# Designing an antibody against a cyanobacterial winged helix protein

The target is a winged helix-turn-helix domain-containing protein from Cyanophyceae.

Target sequence: MTYIKIITPTPGLNTKERVLQIIENRETGITIKEMSQKVNRPVSMLQICLKQLISAKKVRARKSKVSNNLIYYPRTN

Starting antibody Fv, with heavy (HC) and light (LC) chains each numbered sequentially: VH: QVQLQESGPGLVKPSETLSLTCTVSGGSIRNYELSWVRQPPGKGLEWIGYIFDSGTTNYNPSLKSRLTISVDMSKSQFSLTLSSATAADTAVYYCAREDDPSLSDALAYWGQGTLVTVSS VL: DIVMTQSPLSLPVTPGEPASISCRSSQSLLFIDGDNLLAWYLQKPGQSPQLLIYLASDRASGVPDRFSGSGSGTDFTLKISRVEAEDVGVYYCMQALQAPYTFGQGTRLEIK

Predicted structure:
């Protein structure tokens, strides 16, 4: 028997959930500029999402020593 | 396991250039903060500076005018030069590397240190 | 520069008893994400420094759980619940919030 799974886009993910999902899939870190290329939302909305995720202890931030931009990482603890 | 080893002359004459190389084995230098720290005999630790494989550096302002840190990716090495050496530069010199840039800039791996004496 | 001040500078301890070392910074080490960018190192006699604690409270790999770090902002503490002979050496705190990275003066722990 061949099981055929209908693959649909993940409906209903809010921007915060999508941002977290992207960060969790990129353990080497991501900048807000890189995030804006993956999520079609205003940077100001992405900043709010990141602040909320940091406050919720789901994300950590570090300053890049090369560019001085913030890099966002998943928080595993 | 990541291992770091300092090498270079142990004796430097005043006004000459102090030069050291750190060789990293058992791990990568790519995308890691690579640091130099020194310790005058019987005294505390002083951070000298760091370099990334990109060539980006940051130097302790107290040494910046005389200091160069460089990296050689093909040899897995990074180096320190300190020009116009004086007796105040006599110290054990350590190279060090961070463990995980996502966590902190803490220095997880250290070389064994090499004493450099600046004496006439 | 961020000044790091340790106390005490000399700490004689009887084996099996607790020890506590204070480290204070001239400005807050709290980064925007809530982490404190402070590390503790032990330099045993004749050896290189070794990392004990990072992010104020996280133990480095292989560090026994009798070592614990605490504190936030400008006031940090390293505790050893029961001192052992191998714990002898000089303990340093270091801030890595901003360059130049700076160490405390060190606390020499000795068995008496």
């Amino acid at each position: 028997m061949t099981y055929i799974k209908i693959i649909t886009p993940t409906p209903g993910l809010n921007t915060k959930e999508r941002v977290l999902q992207i960060i969790e899939n990129r353990e080497t870190g991501i900048t807000i500029k890189e995030m804006s290329q993956k999520v079609n939302r205003p940077v100001s909305m992405l900043q709010i999402c990141l602040k909320q995720l940091i406050s919720a202890k789901k994300v950590r931030a570090r300053k890049s020593k090369v560019s001085n931009n913030l890099i966002y990482y998943p928080r595993t603890n | 396991q990541v291992q770091l080893q300092e090498s270079g002359p142990g004796l430097v004459k005043p006004s000459e250039t102090l030069s050291l190389t750190c060789t990293v084995s058992g791990g990568s230098i790519r995308n890691y903060e690579l640091s130099w720290v020194r310790q005058p005999p019987g005294k505390g630790l002083e951070w000298i500076g760091y370099i990334f494989d990109s060539g980006t550096t940051n130097y302790n302002p107290s040494l910046k005018s005389r200091l160069t840190i460089s990296v050689d990716m093909s040899k897995s090495q990074f180096s320190l030069t300190l020009s116009s050496a004086t007796a105040a530069d006599t110290a054990v010199y350590y190279c060090a590397r961070e463990d995980d840039p996502s966590l902190s800039d803490a220095l997880a791996y250290w070389g064994q240190g090499t004493l450099v004496t600046v004496s006439s | 520069d961020i000044v790091m001040t340790q106390s005490p500078l000399s700490l004689p301890v009887t084996p099996g008893e607790p020890a506590s070392i204070s480290c204070r910074s001239s400005q807050s080490l709290l980064f925007i994400d809530g982490d404190n960018l402070l590390a503790w190192y032990l330099q045993k006699p004749g050896q290189s420094p070794q990392l004990l604690i990072y992010l104020a409270s996280d133990r480095a790999s292989g560090v026994p759980d009798r070592f614990s770090g605490s504190g936030s902002g400008t006031d940090f503490t390293l505790k050893i619940s029961r001192v052992e002979a191998e714990d002898v050496g000089v303990y340093y705190c270091m801030q890595a919030l901003q360059a130049p990275y700076t160490f405390g003066q060190g606390t020499r722990l000795e068995i008496k």

All structures and binding effects here come from computation rather than measurement.

## Contacts around target Y73 and K65

What does HC S102→L do to the starting design, our first baseline?

Prediction: The candidate ranks lower. HC S102, in CDR3, rests against target Y73, and with leucine the complex cannot be modelled reliably. The site may suit a small hydroxyl-bearing side chain better than a branched hydrocarbon.

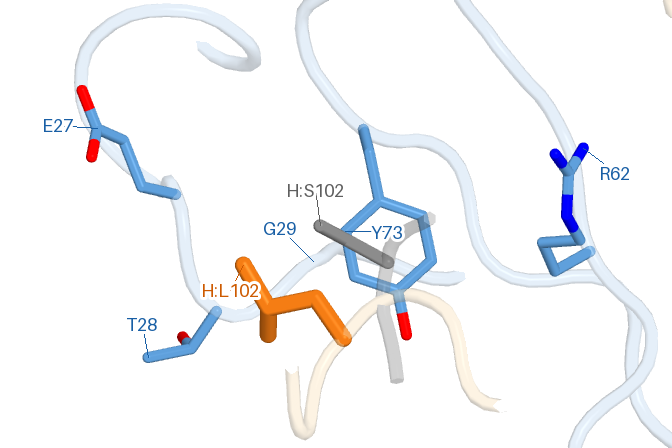
HC S102→L near target R62 and Y73, with the old side chain in gray, the new one in orange and target residues in blue. Dashes in these pictures mark polar contacts in a single prediction; a bond that most other predictions lack is treated as absent in the text.

How does HC Y50→F + LC F31→L fare?

Prediction: It ranks worse than the baseline. HC Y50, in CDR2, lies against target K65, while LC F31, in CDR1, touches target A61, R62 and L70. The pair removes a hydroxyl from one site and an aromatic ring from the other. No dependable pose emerges, and either loss could be responsible.

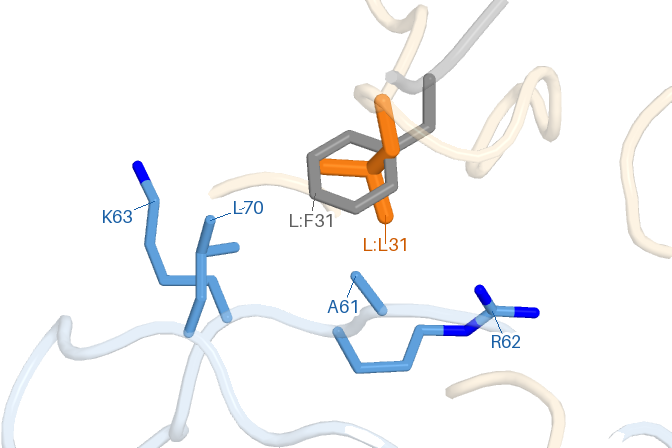
LC F31→L beside target A61, R62, K63 and L70.

What happens with HC F52→D?

Prediction: This is expected to be a much weaker binder. HC F52, also in CDR2, packs against target K65. Aspartate might seem a natural partner for lysine, yet the candidate's placement is uncertain. Much of a lysine side chain is hydrocarbon, and a broad ring probably covers it better than a short acid can.

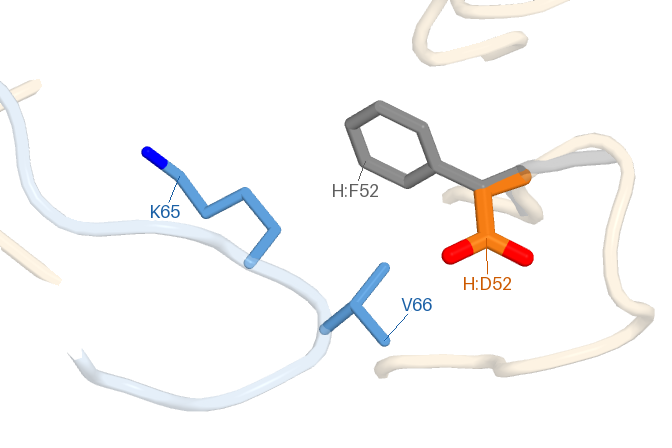
HC F52→D, overlaid on the baseline pose, near target K65 and V66.

## The charged contacts and their neighbors

What is the effect of HC S102→E + LC D35→Q?

Prediction: Predicted affinity is far lower. LC D35, in CDR1, forms salt bridges with target R60, R62 and R75. Glutamine can hydrogen-bond but has no charge to offer these arginines. Glutamate also replaces the serine beside target Y73, and without a trustworthy pose the two effects cannot be separated.

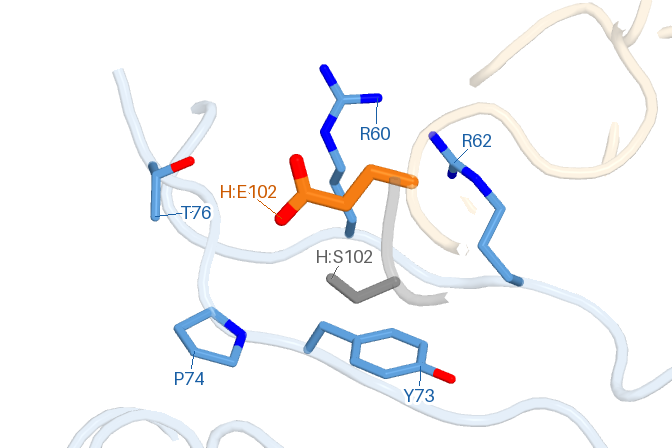
HC S102→E near target R60, R62 and Y73.

And HC S102→W + LC D35→R, at the same positions?

Prediction: The pair is predicted to destabilize the complex. Tryptophan is far bulkier than the serine that touched target Y73, and the new arginine brings positive charge to a site facing target arginines. Crowding and repulsion are both plausible, though the model is too uncertain to show either.

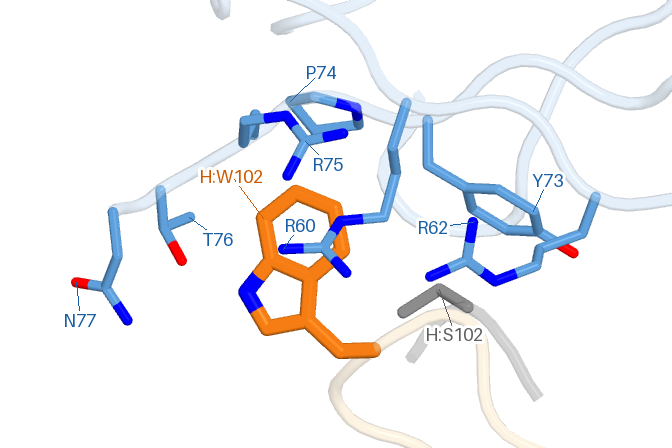
HC S102→W, overlaid on the baseline pose, near target R60, R62, Y73 and R75.

Where does HC T56→W + HC S104→Y land?

Prediction: It ranks lower. HC T56, in CDR2, contacts target V66, and HC S104, in CDR3, only grazes target R62. Large rings could add contact surface, but the candidate finds no convincing binding arrangement. One or both sites may lack the room.

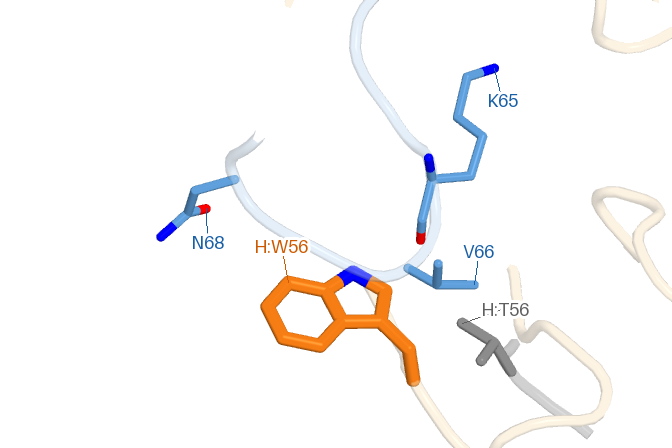
HC T56→W near target K65, V66 and N68.

What about HC D105→Q + LC D33→Q?

Prediction: The candidate ranks far worse. HC D105, in CDR3, forms a salt bridge with target K65. LC D33, in CDR1, pairs with target R62 and R75 and hydrogen-bonds to the backbone of target A61. Neutralizing both aspartates leaves the pose unresolved, which suggests that at least one of them helps anchor the antibody.

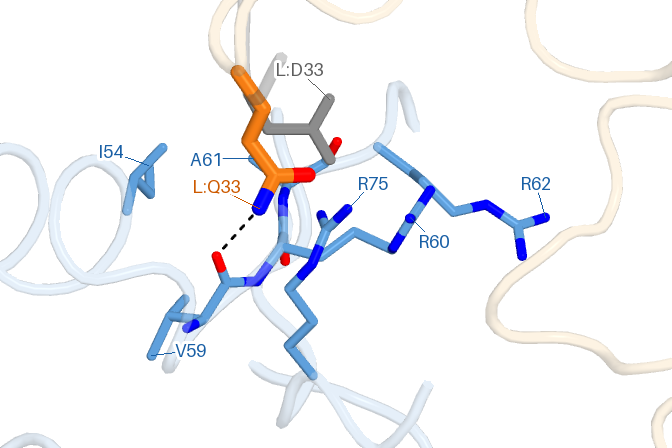
LC D33→Q among target R60, A61, R62 and R75.

How does HC P101→S + LC D35→I compare?

Prediction: A weaker binder is expected. HC P101 just brushes target R62 and Y73, and serine could loosen its CDR3 loop. Isoleucine cannot replace the salt bridges of LC D35. Either change might matter, and there is no reliable structure to consult. The starting design remains the baseline.

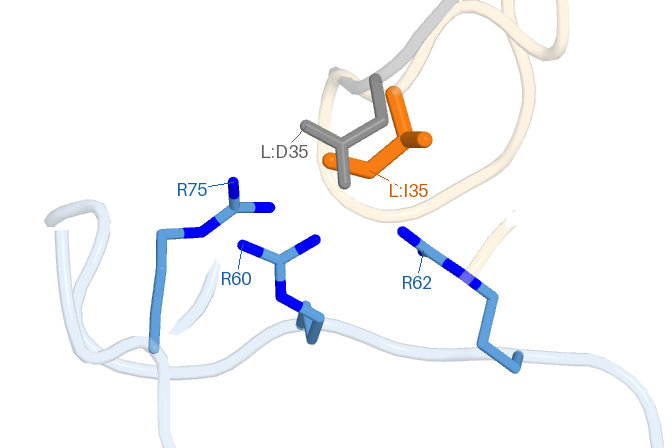
LC D35→I, overlaid on the baseline pose, facing target R60, R62 and R75.

## The surroundings of target R62

What does LC L37→F do?

Prediction: Predicted affinity is much higher, and this candidate becomes the baseline. LC L37, in CDR1, has no persistent contact with the target, whereas phenylalanine packs against target R62. An aromatic face suits arginine's flat, charged end, which may explain the gain. LC F31 gives up its contacts with target R62 and L70, but the exchange is favorable overall.

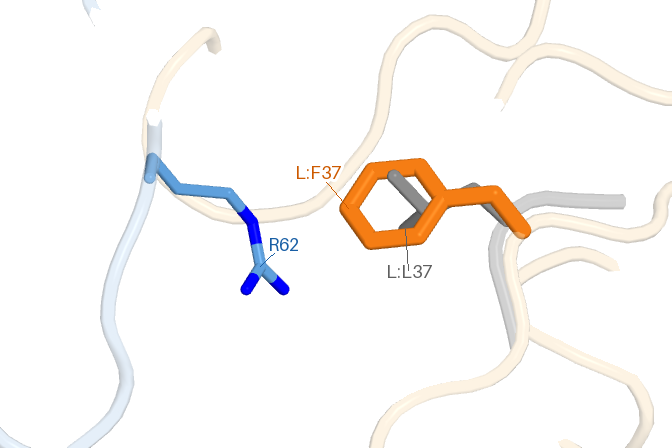
LC L37→F beside target R62.

What follows from LC F31→D + LC Y101→F?

Prediction: It ranks far below the new baseline. LC F31 still rests on target A61, a nonpolar contact that aspartate is poorly suited to make. LC Y101, in CDR3, has only a glancing contact with target K65 and loses its hydroxyl. The lost ring is a plausible cause, but the pose is uncertain and neither substitution is tested alone.

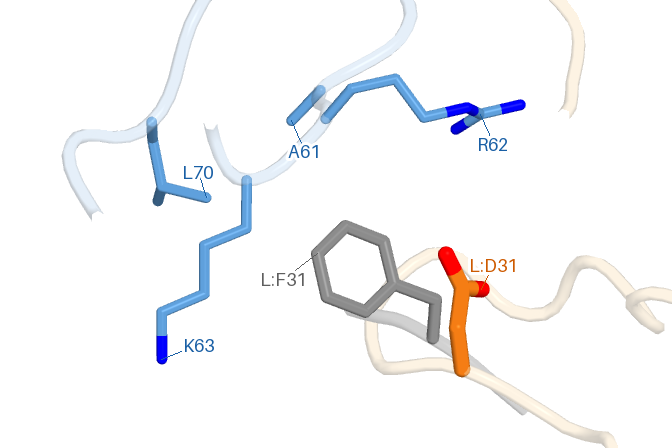
LC F31→D near target A61, R62, K63 and L70.

How does the complex respond to HC F52→A + LC D35→T?

Prediction: The substitutions are predicted to destabilize it greatly. The antibody adopts a different pose, with HC A52 touching target A56 where the phenylalanine had covered target K65. LC T35 touches and hydrogen-bonds to target R62, but the aspartate's salt bridges with target R62 and R75 are gone. The new contacts appear to be poor replacements.

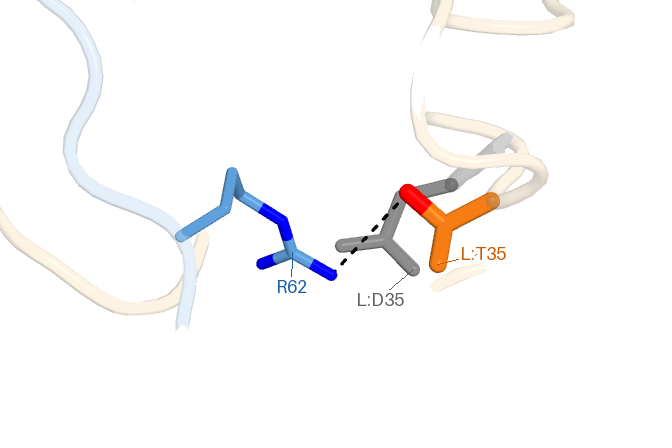
LC D35→T near target R62, with the baseline binder overlaid on the new pose.

## The HC loops and LC CDR2

What comes of HC Y32→Q + HC D53→N?

Prediction: This candidate ranks higher and takes over as the baseline. Neither position, in CDR1 and CDR2 respectively, holds a steady target contact before or after. Elsewhere, HC F52 gains contact with target V66, the HC S102 backbone hydrogen-bonds to target R60, and HC L103 packs against that same arginine. HC Y50 loses its contact with target K65. The benefit is probably indirect, perhaps through loop shape, and cannot be assigned to either substitution.

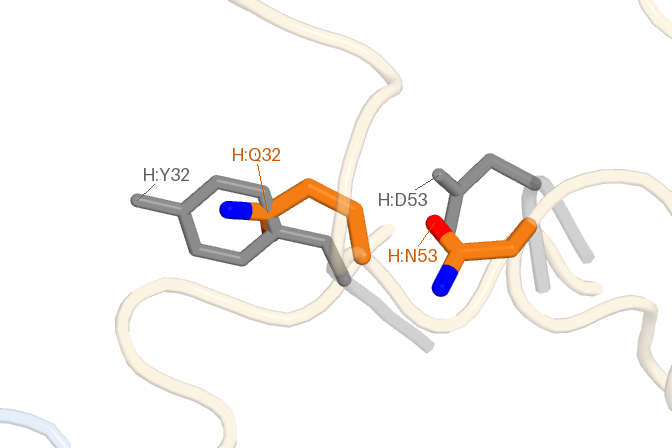
HC Y32→Q + HC D53→N, with no target residue close enough to be drawn.

What is the result of HC S102→D + LC L55→E?

Prediction: The candidate is expected to be a far weaker binder. LC L55, in CDR2, scarcely reaches target R62, while glutamate forms salt bridges with target R60 and R62. HC D102 keeps the backbone hydrogen bond to target R60 and packs against it, but leaves target Y73. HC L103 loses both its packing on target R60 and its backbone bond to target R62.

HC S104 and LC F31 pick up contacts with target R62, so the tally alone does not explain the drop. The new salt bridges may simply not make up for a disturbed HC CDR3.

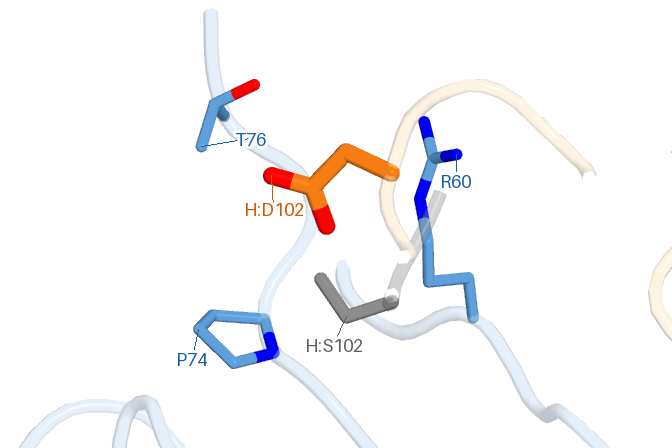
HC S102→D near target R60, P74 and T76, with the baseline binder overlaid on the new pose.

How does HC E33→S + HC L34→W turn out?

Prediction: It ranks better and is carried forward as the baseline. HC E33, in CDR1, has a salt bridge with target K65, which serine hardly touches. HC position 34 makes no lasting target contact as leucine or tryptophan. However, HC Y50 regains its packing on target K65, and the HC S102 backbone gains a hydrogen bond to target R62. The pair may help neighboring residues settle, enough to outweigh the lost salt bridge.

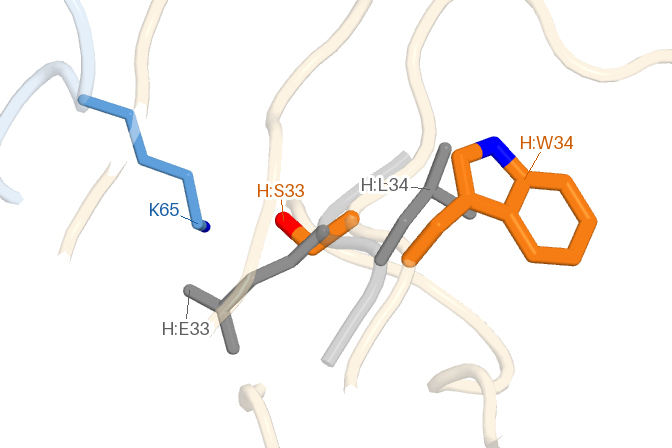
HC E33→S + HC L34→W, shown with target K65.

## The LC CDR1 aspartates

What does LC D33→A do on its own?

Prediction: Predicted affinity is much lower. Alanine touches target I54 and A61, but loses the aspartate's salt bridges with target R62 and R75 and its hydrogen bond to the target A61 backbone. The pose shifts, and HC S102 and L103 lose hydrogen bonds to target R60 and R62 respectively. Despite new contacts, including a salt bridge from HC E98 to target R62, the result suggests that LC D33 helps position the whole interface.

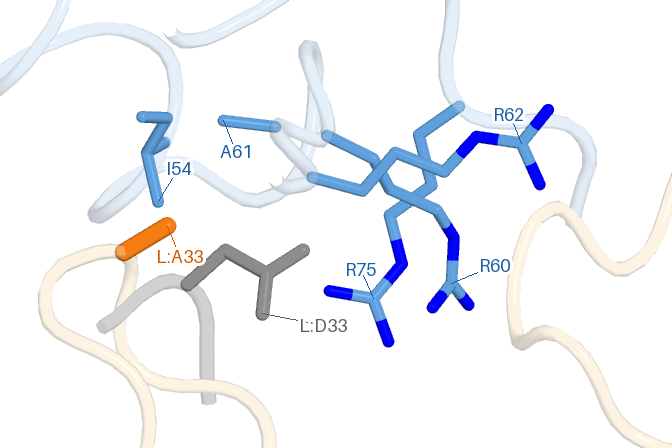
LC D33→A among target I54, R60, A61, R62 and R75.

And what about LC D35→Y?

Prediction: It ranks far worse, so the baseline stands. Tyrosine packs against target R60 and R75 and hydrogen-bonds to the latter, but the salt bridges with target R62 and R75 disappear. HC S102 also loses its contact with target Y73 and some hydrogen bonding, while HC E98 gains a salt bridge with target K65. This position seems to need a negative charge, consistent with every other replacement tried here.

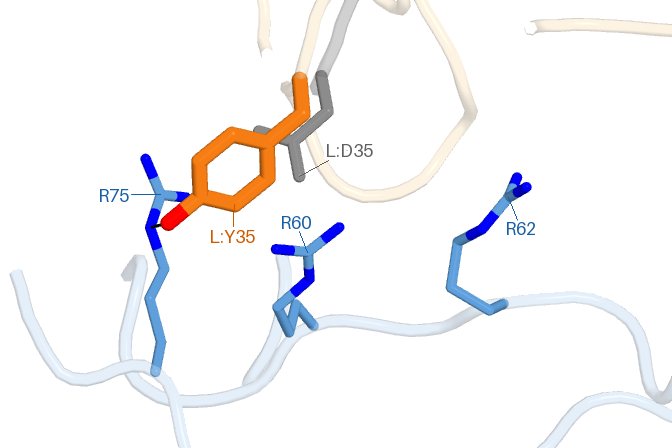
LC D35→Y facing target R60, R62 and R75.

## What this target wants

The best design combines LC L37→F, HC Y32→Q + HC D53→N and HC E33→S + HC L34→W. It ranks far better than the start, and its interface is predicted with confidence.

Final sequence: VH: QVQLQESGPGLVKPSETLSLTCTVSGGSIRNQSWSWVRQPPGKGLEWIGYIFNSGTTNYNPSLKSRLTISVDMSKSQFSLTLSSATAADTAVYYCAREDDPSLSDALAYWGQGTLVTVSS VL: DIVMTQSPLSLPVTPGEPASISCRSSQSLLFIDGDNFLAWYLQKPGQSPQLLIYLASDRASGVPDRFSGSGSGTDFTLKISRVEAEDVGVYYCMQALQAPYTFGQGTRLEIK

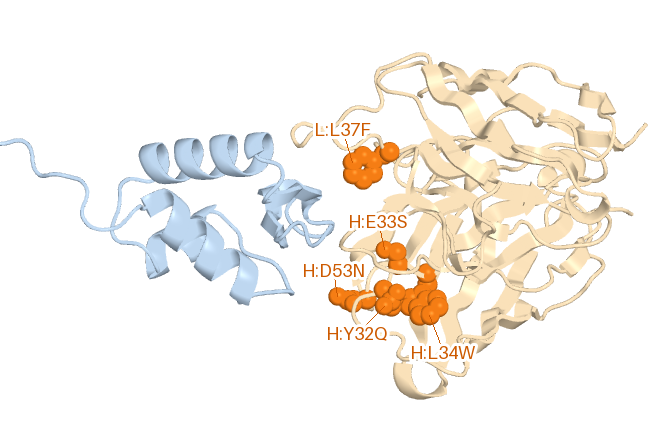
The final complex, with the target in pale blue, the binder in pale orange and side chains that differ from the start as orange spheres.

The predictions favor meeting the target's basic surface with a mix of acids and aromatic rings. Around target R62 and R75, they favor aspartates at LC 33 and 35, with phenylalanine at LC 37 lying against R62. At target K65, they favor keeping HC F52, and the best design also retains HC Y50 and D105. LC F31 covers target A61, K63 and L70. The evidence for these last three binder residues comes only from paired substitutions.

In HC CDR3, the predictions favor a small serine at 102, beside target Y73. Together with HC L103, it supplies backbone hydrogen bonds to the target's R60–R62 stretch, and every candidate that replaces it ranks lower.

The changes to avoid are removing the LC aspartates' charge, stripping the ring from HC 52 and enlarging HC 102. Adding acid just because the target is basic is no shortcut: in these models, a candidate can gain salt bridges and rank far lower, or give one up and rank higher.